Refining a minibinder against the growth inhibitor PemK

A tryptophan sits next to a histidine in a helix near the end of the growth inhibitor PemK from Rhodospirillales. Its broad ring offers a binder both a surface to lie against and a hydrogen bond donor, and an exposed strand edge runs close by.

The target sequence, which may be one domain of the protein, is: MATFKPFDIVAAPFPYVERPILKRRPCLIVGEPKNTGLVWVIMITSAKNKAWQDDVHIQDLDQAGLKAASIIRTAKIATVETSALKPVGHLDEKTKALVVKKLVKHWKLPLDSK

The starting minibinder, 72 residues long, is: QILFGLEAKKSKNGLILISINPNGEKRIIAPTKKAAKKLEKIRKENGLSDKELIIYLVKKIYKSFEKLAKLV

Backbone model:
Amino acid sequence: MATFKPFDIVAAPFPYVERPILKRRPCLIVGEPKNTGLVWVIMITSAKNKAWQDDVHIQDLDQAGLKAASIIRTAKIATVETSALKPVGHLDEKTKALVVKKLVKHWKLPLDSK
Amino acid sequence: QILFGLEAKKSKNGLILISINPNGEKRIIAPTKKAAKKLEKIRKENGLSDKELIIYLVKKIYKSFEKLAKLV
């Protein structure tokens, strides 16, 4: 039984918003809704792509299981079934800290009522 | 702060959250097709509208990120 934890790097089907395409790519696990069989993952893509604000460079590619310079695009999250994941690697501690700073700052929402 | 320009958009795969910050960068949460089916089941089981499901998910994601901050 595969057990995934936050900051595991996995191969996952990542949905594209602008096109009806589902492409498997490296992603970073950042959480799960309890008892759903789902996880939230952040897109990982080539560092050669045009940078977005709040992209985070992966500092230890070998620990991450990646061969090319890569960034974590904290602005792109997917909800994916846990059964669709394959293990790839683990994020290094320095990169974790940078990612968390971006996530807490940029995804905070005011609660309206409830 | 209120999210700048947060929109919920329905697609074949399900509801997509898009937030555009003042400098034009998008923030996106999108499900796979299979994940969307499970989320729709959760929505129905909890008696939620589409809008209420979105709010529920955003609250859960934020709480998850707060937990991550305690781990690093």

All structures and binding changes described here are computational predictions, not experimental observations.

At the start, I28 and A30 in the binder's third strand and T32 just beyond it pair their backbone with target A75, I77 and T79. The binder's first helix covers target L38 and V80, while its second lies across target W40, V30 and F7. Each step mutates the running best, and its mutations are kept only if predicted binding improves.

Adding K26I+L68E to the binder should make binding much weaker. Binder L68, in the second helix, rests on target P6, F7 and V30. Glutamate gives up this nonpolar patch for a salt bridge to target K96, while position 26 only grazes the target in either form. The binder shifts, and its R27 loses target D54 and H106. The cost of burying a charge is a likely cause, though the two mutations are not tested separately.

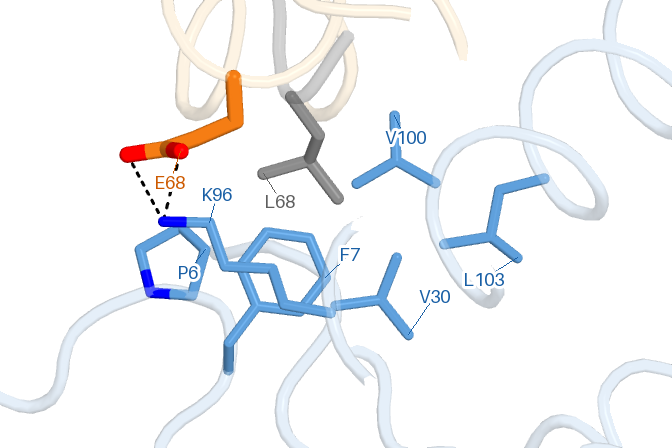
L68E beside target P6, F7, V30 and K96, with the old side chain gray, the new one orange and target residues blue. Dashes in these pictures mark polar contacts in a single prediction; the description keeps to bonds found in a majority of the models.

The L3P+R27Q variant is predicted to outperform the running best. In the third strand, R27 forms a salt bridge with target D54 and a hydrogen bond with H106. The shorter, neutral glutamine instead hydrogen bonds to target W107 and the backbone of T74, and binder S19 and N21 now engage H106. An amide, able to both donate and accept, seems to suit this spot. Position 3 makes no lasting contact, but proline could still help by shaping its loop. Both mutations are kept.

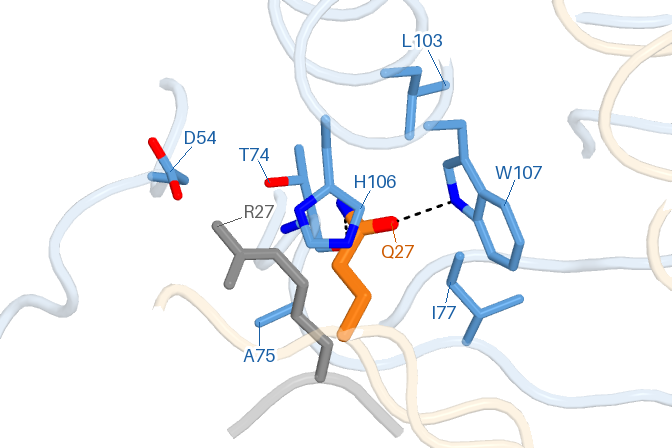
R27Q among target D54, T74, H106 and W107.

Should N21T+P31L be made, recognition of the target is expected to deteriorate sharply. N21, in the second strand, lies against target H106 and L109, whereas threonine hardly reaches H106. Leucine at 31 gains contact with target T79, but binder S19 loses its hold on H106 and W107. That loosening of the second strand may outweigh the gain.

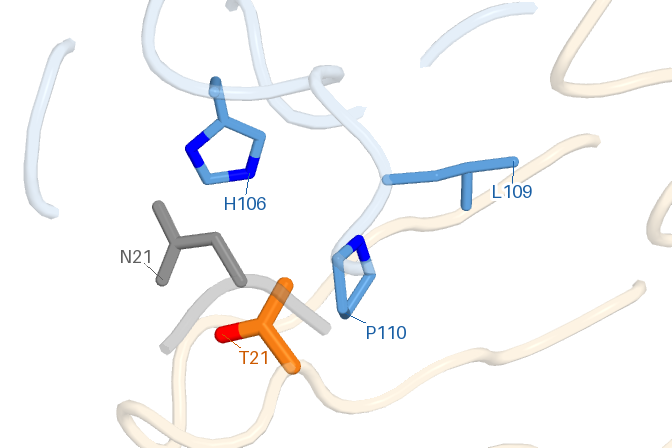
N21T near target H106, L109 and P110.

For P3L+Q27E, the computed verdict is strongly unfavorable. Position 3 again stays clear of the target. Glutamate at 27 abandons the hydrogen bonds to target T74 and W107 and ends up against W52, while binder S19 lets go of H106. Glutamate has glutamine's shape but cannot donate a hydrogen bond, and its charge may be unwelcome near target D54.

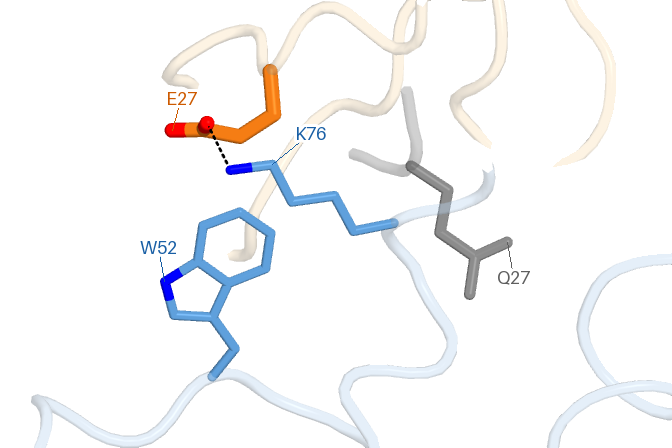
Q27E with target W52 and K76, the old binder laid onto the new pose.

Against the target, N21S+L39A is predicted to perform far worse than the running best. Serine at 21 keeps target H106 but not L109, and binder S19 again loses its hydrogen bonds. In the first helix, trimming L39 to alanine nearly removes its contact with target L38. Both mutations shorten a side chain that touches the target, so either could be responsible.

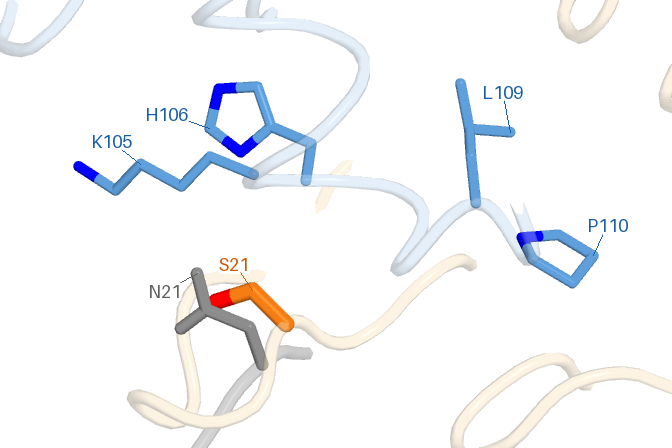
N21S beside target H106 and L109.

Adding I29L+K34A should make binding weaker. I29, in the third strand, touches target I77 and W107, but leucine reaches only I77. Binder position 34 still meets target E81, though alanine offers no positive charge to complement it. The lost ring contact, leucine's lower preference for strands or the missing charge could each contribute.

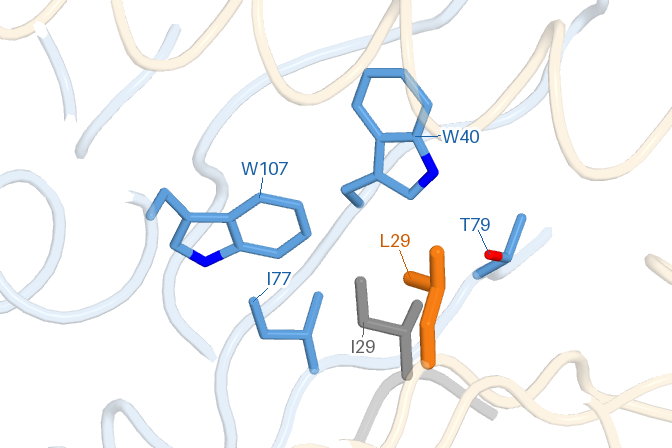
I29L near target I77, T79 and W107.

The E25I+S64M variant is expected to underperform the running best. Isoleucine at 25 stays against target Q53 but cannot hydrogen bond to it. In the second helix, S64 bonds to the backbone of target V30, and methionine trades that bond for wider contact with V30, G31 and W40. Binder F65 loses V30, which suggests that the added bulk displaces a neighbor.

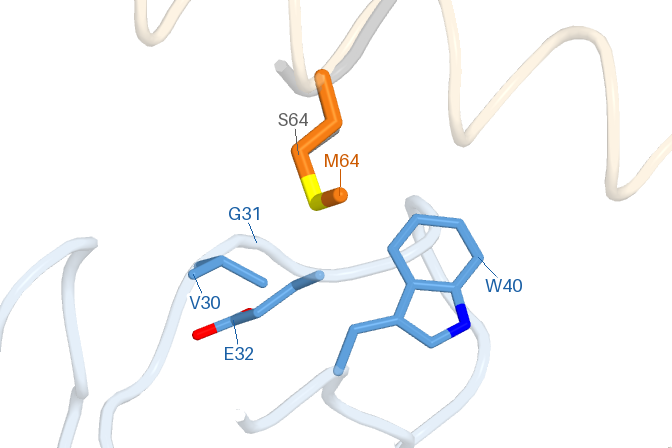
S64M among target V30, G31, E32 and W40.

Should F4L+L71V be made, modelled recognition falls steeply. Binder F4, in a loop, only brushes target P110, and leucine makes no lasting contact. Near the end of the second helix, L71 leans on target F7, which the shorter valine fails to reach. Binder T32 also loses target P15. Uncovering F7 may matter, but these modest changes do not fully explain so large a drop.

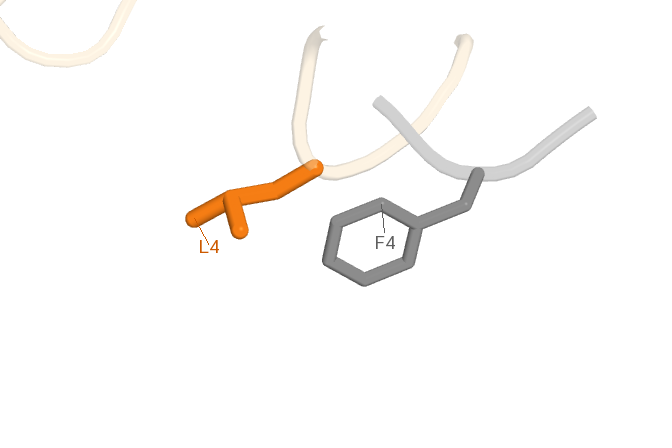
F4L with the old binder laid onto the new pose and no target residue close enough to draw.

Looking at P22E+K60E, the predicted verdict is favorable. Loop residue 22 exchanges contact with target L109 for a salt bridge to K108. In the second helix, K60 only skims target W40, whereas glutamate settles against P33 and W40 and hydrogen bonds to the backbone of target K34. Both acids sit near target lysines, so complementary charge plausibly helps, though neither can be credited alone. Both join the running best.

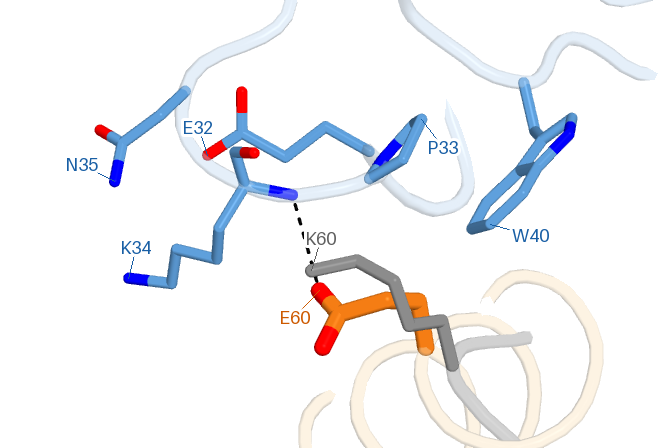
K60E beside target P33, K34 and W40.

Against the target, E22P+Q27E is computed to fare far worse than the running best. Restoring proline removes the salt bridge to target K108. Glutamate at 27 loses the hydrogen bond to target W107 and keeps only a glancing contact with A75, while binder S19 parts from H106. This echoes the earlier Q27E step, now with a different partner mutation.

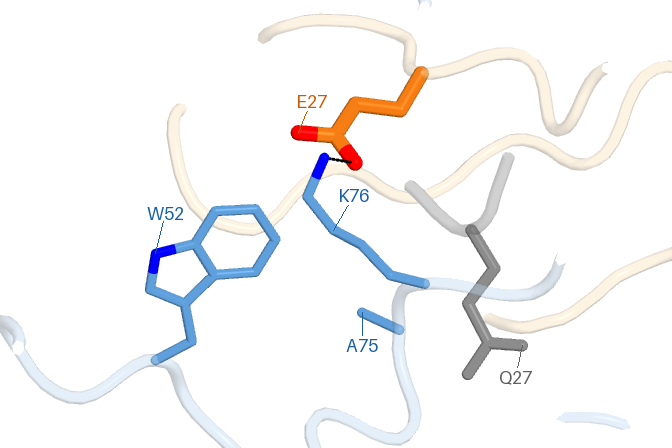
Q27E with target W52, A75 and K76, the old binder laid onto the new pose.

Adding Q27N+P31G should weaken binding greatly. Asparagine keeps the amide but is one carbon shorter, and it hydrogen bonds to target H106 instead of W107. Binder S19 and N21 lose their contacts with H106, so reach may matter at 27 as well as chemistry. Glycine at 31 remains as marginal to the interface as proline, although it could make the strand more flexible.

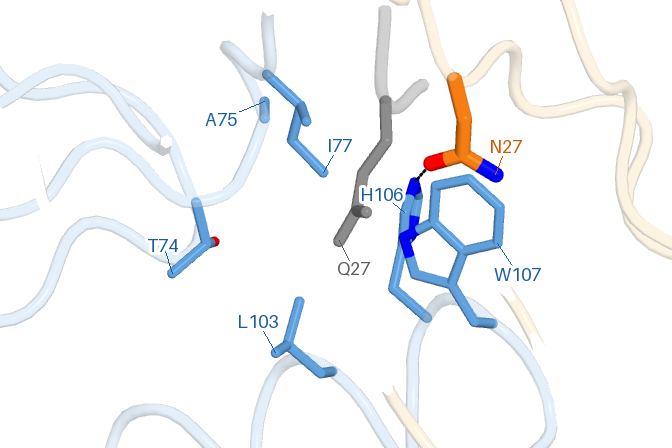
Q27N among target T74, A75, H106 and W107.

The E25Y+K34H variant's predicted binding roughly parallels the running best, so neither mutation is kept. Tyrosine at 25 removes a negative charge close to target D54, but also replaces the hydrogen bond to Q53 with simple contact, and these effects may cancel. Histidine at binder position 34 meets target E81 much as lysine does.

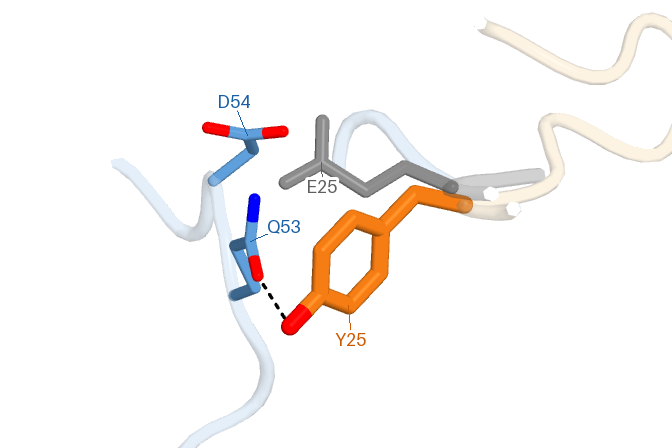
E25Y beside target Q53 and D54.

Should F4S+A35V be made, recognition is predicted to deteriorate severely. Position 4 has no lasting contact before or after. A35, in the first helix, fits against target T79 and V80, and valine also reaches L38. However, nearby binder T32 loses its backbone bond to target T79 and its contacts with V80 and E81. The branched side chain may wedge open the end of the strand pairing.

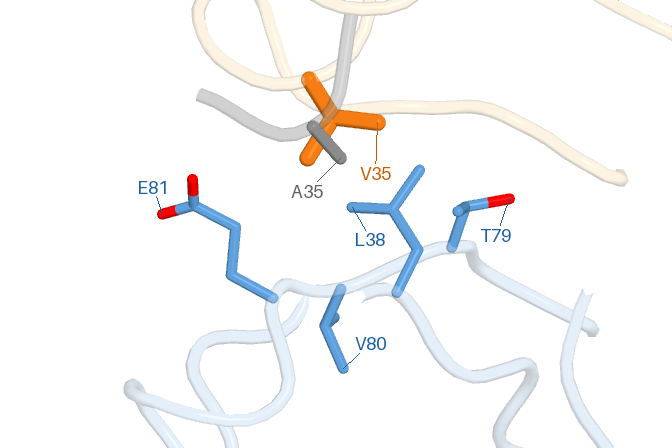
A35V among target L38, T79, V80 and E81.

For N21T+Q27E, the modelled verdict is strongly unfavorable. Threonine at 21 leaves target H106, glutamate at 27 loses the bond to W107, and binder S19 disengages from both. Each mutation has accompanied similar losses before, suggesting that binder positions 19, 21 and 27 support one another around these rings.

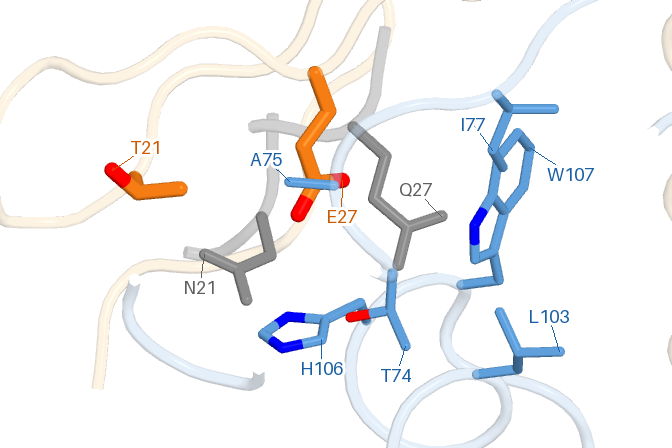
Q27E and N21T near target T74, A75, H106 and W107.

Against the target, I2G+S19V is expected to perform better than the running best. Valine at 19 gives up serine's side-chain hydrogen bond to target H106 but keeps the backbone one, and it lies against both H106 and W107. Binder N21 gains its own hydrogen bond to H106. Valine favors strands and offers the rings a nonpolar surface, a plausible source of the gain. Position 2 stays off the target, though an indirect effect is possible. Both mutations are carried forward.

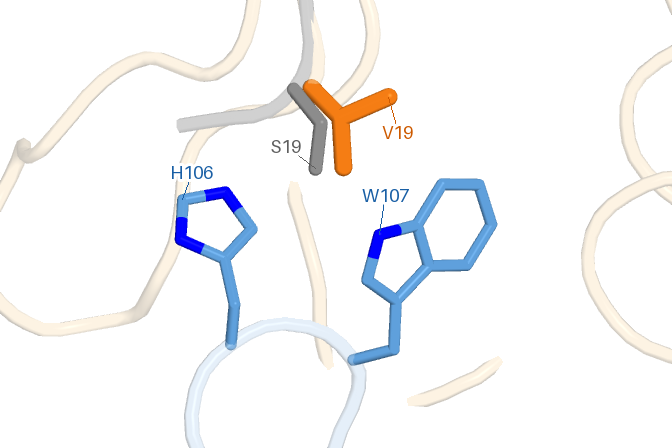
S19V beside target H106 and W107.

Adding Y56E+A69M should leave binding about the same, and the running best stands. In the second helix, methionine at 69 turns a faint contact into a broad one with target V100, V104, L109 and L111. Farther back, glutamate at 56 loses tyrosine's light touch on target P33 and K34, and binder E60 releases the same residues. A gain at one end of the helix may offset a loss at the other.

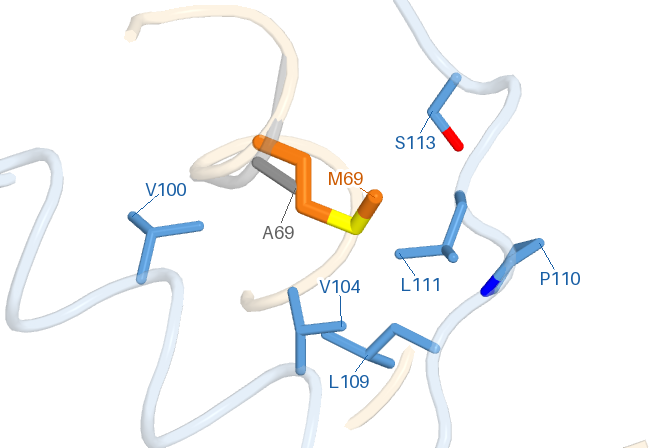
A69M among target V100, V104, L109 and L111.

The I29T+V72W variant is predicted to fall far short of the running best. Threonine at 29 makes backbone bonds with target I77 and T79, but its side chain leaves I77 for P15. Tryptophan at the binder's tip meets the same target residues as valine: F7, K96, A97 and V100. The binder shifts, and its V19 loses H106. Either a more polar strand or a bulkier tip could drive that movement.

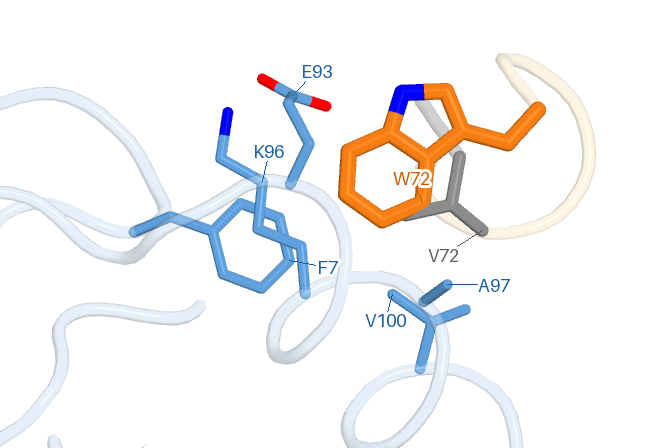
V72W near target F7, K96, A97 and V100.

The best design overall carries I2G+L3P+S19V+P22E+R27Q+K60E and is predicted to bind far better than the start. Its sequence is: QGPFGLEAKKSKNGLILIVINENGEKQIIAPTKKAAKKLEKIRKENGLSDKELIIYLVKEIYKSFEKLAKLV

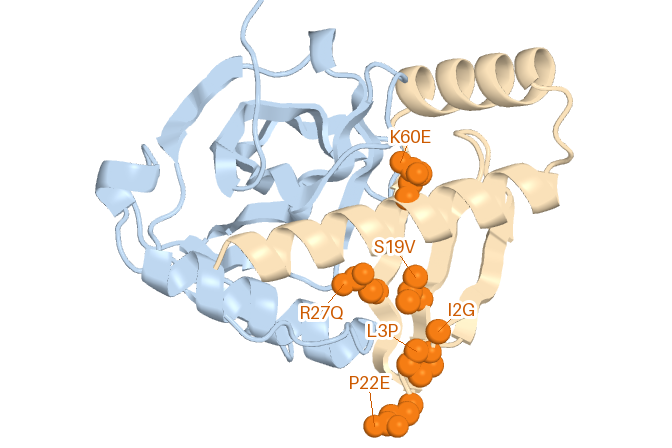
The whole final complex, with the target pale blue, the binder pale orange and side chains that differ from the start as orange spheres.

The predictions favor a binder that pairs its backbone at 28, 30 and 32 with target A75, I77 and T79 while holding on to target H106 and W107. Around those rings, they prefer valine at binder position 19, asparagine at 21 and glutamine at 27, with isoleucine at 29 against I77. Nonpolar side chains carry much of the remaining interface: a small alanine at 35, leucine at 39, and I61, F65, L68, L71 and V72 across target W40, V30 and F7. Glutamates at 22 and 60 appear to suit the edges near target K108 and K34, while binder positions 25 and 34 seem more tolerant.

Because the mutations come in pairs, these preferences remain inferences. With that caution, the predictions argue against an acid at 27 or 68, shorter side chains at 21, 27, 39 or 71, and extra bulk at 35, 64 or 72. Most consistently, they disfavor changes that pull the binder's second strand away from target H106.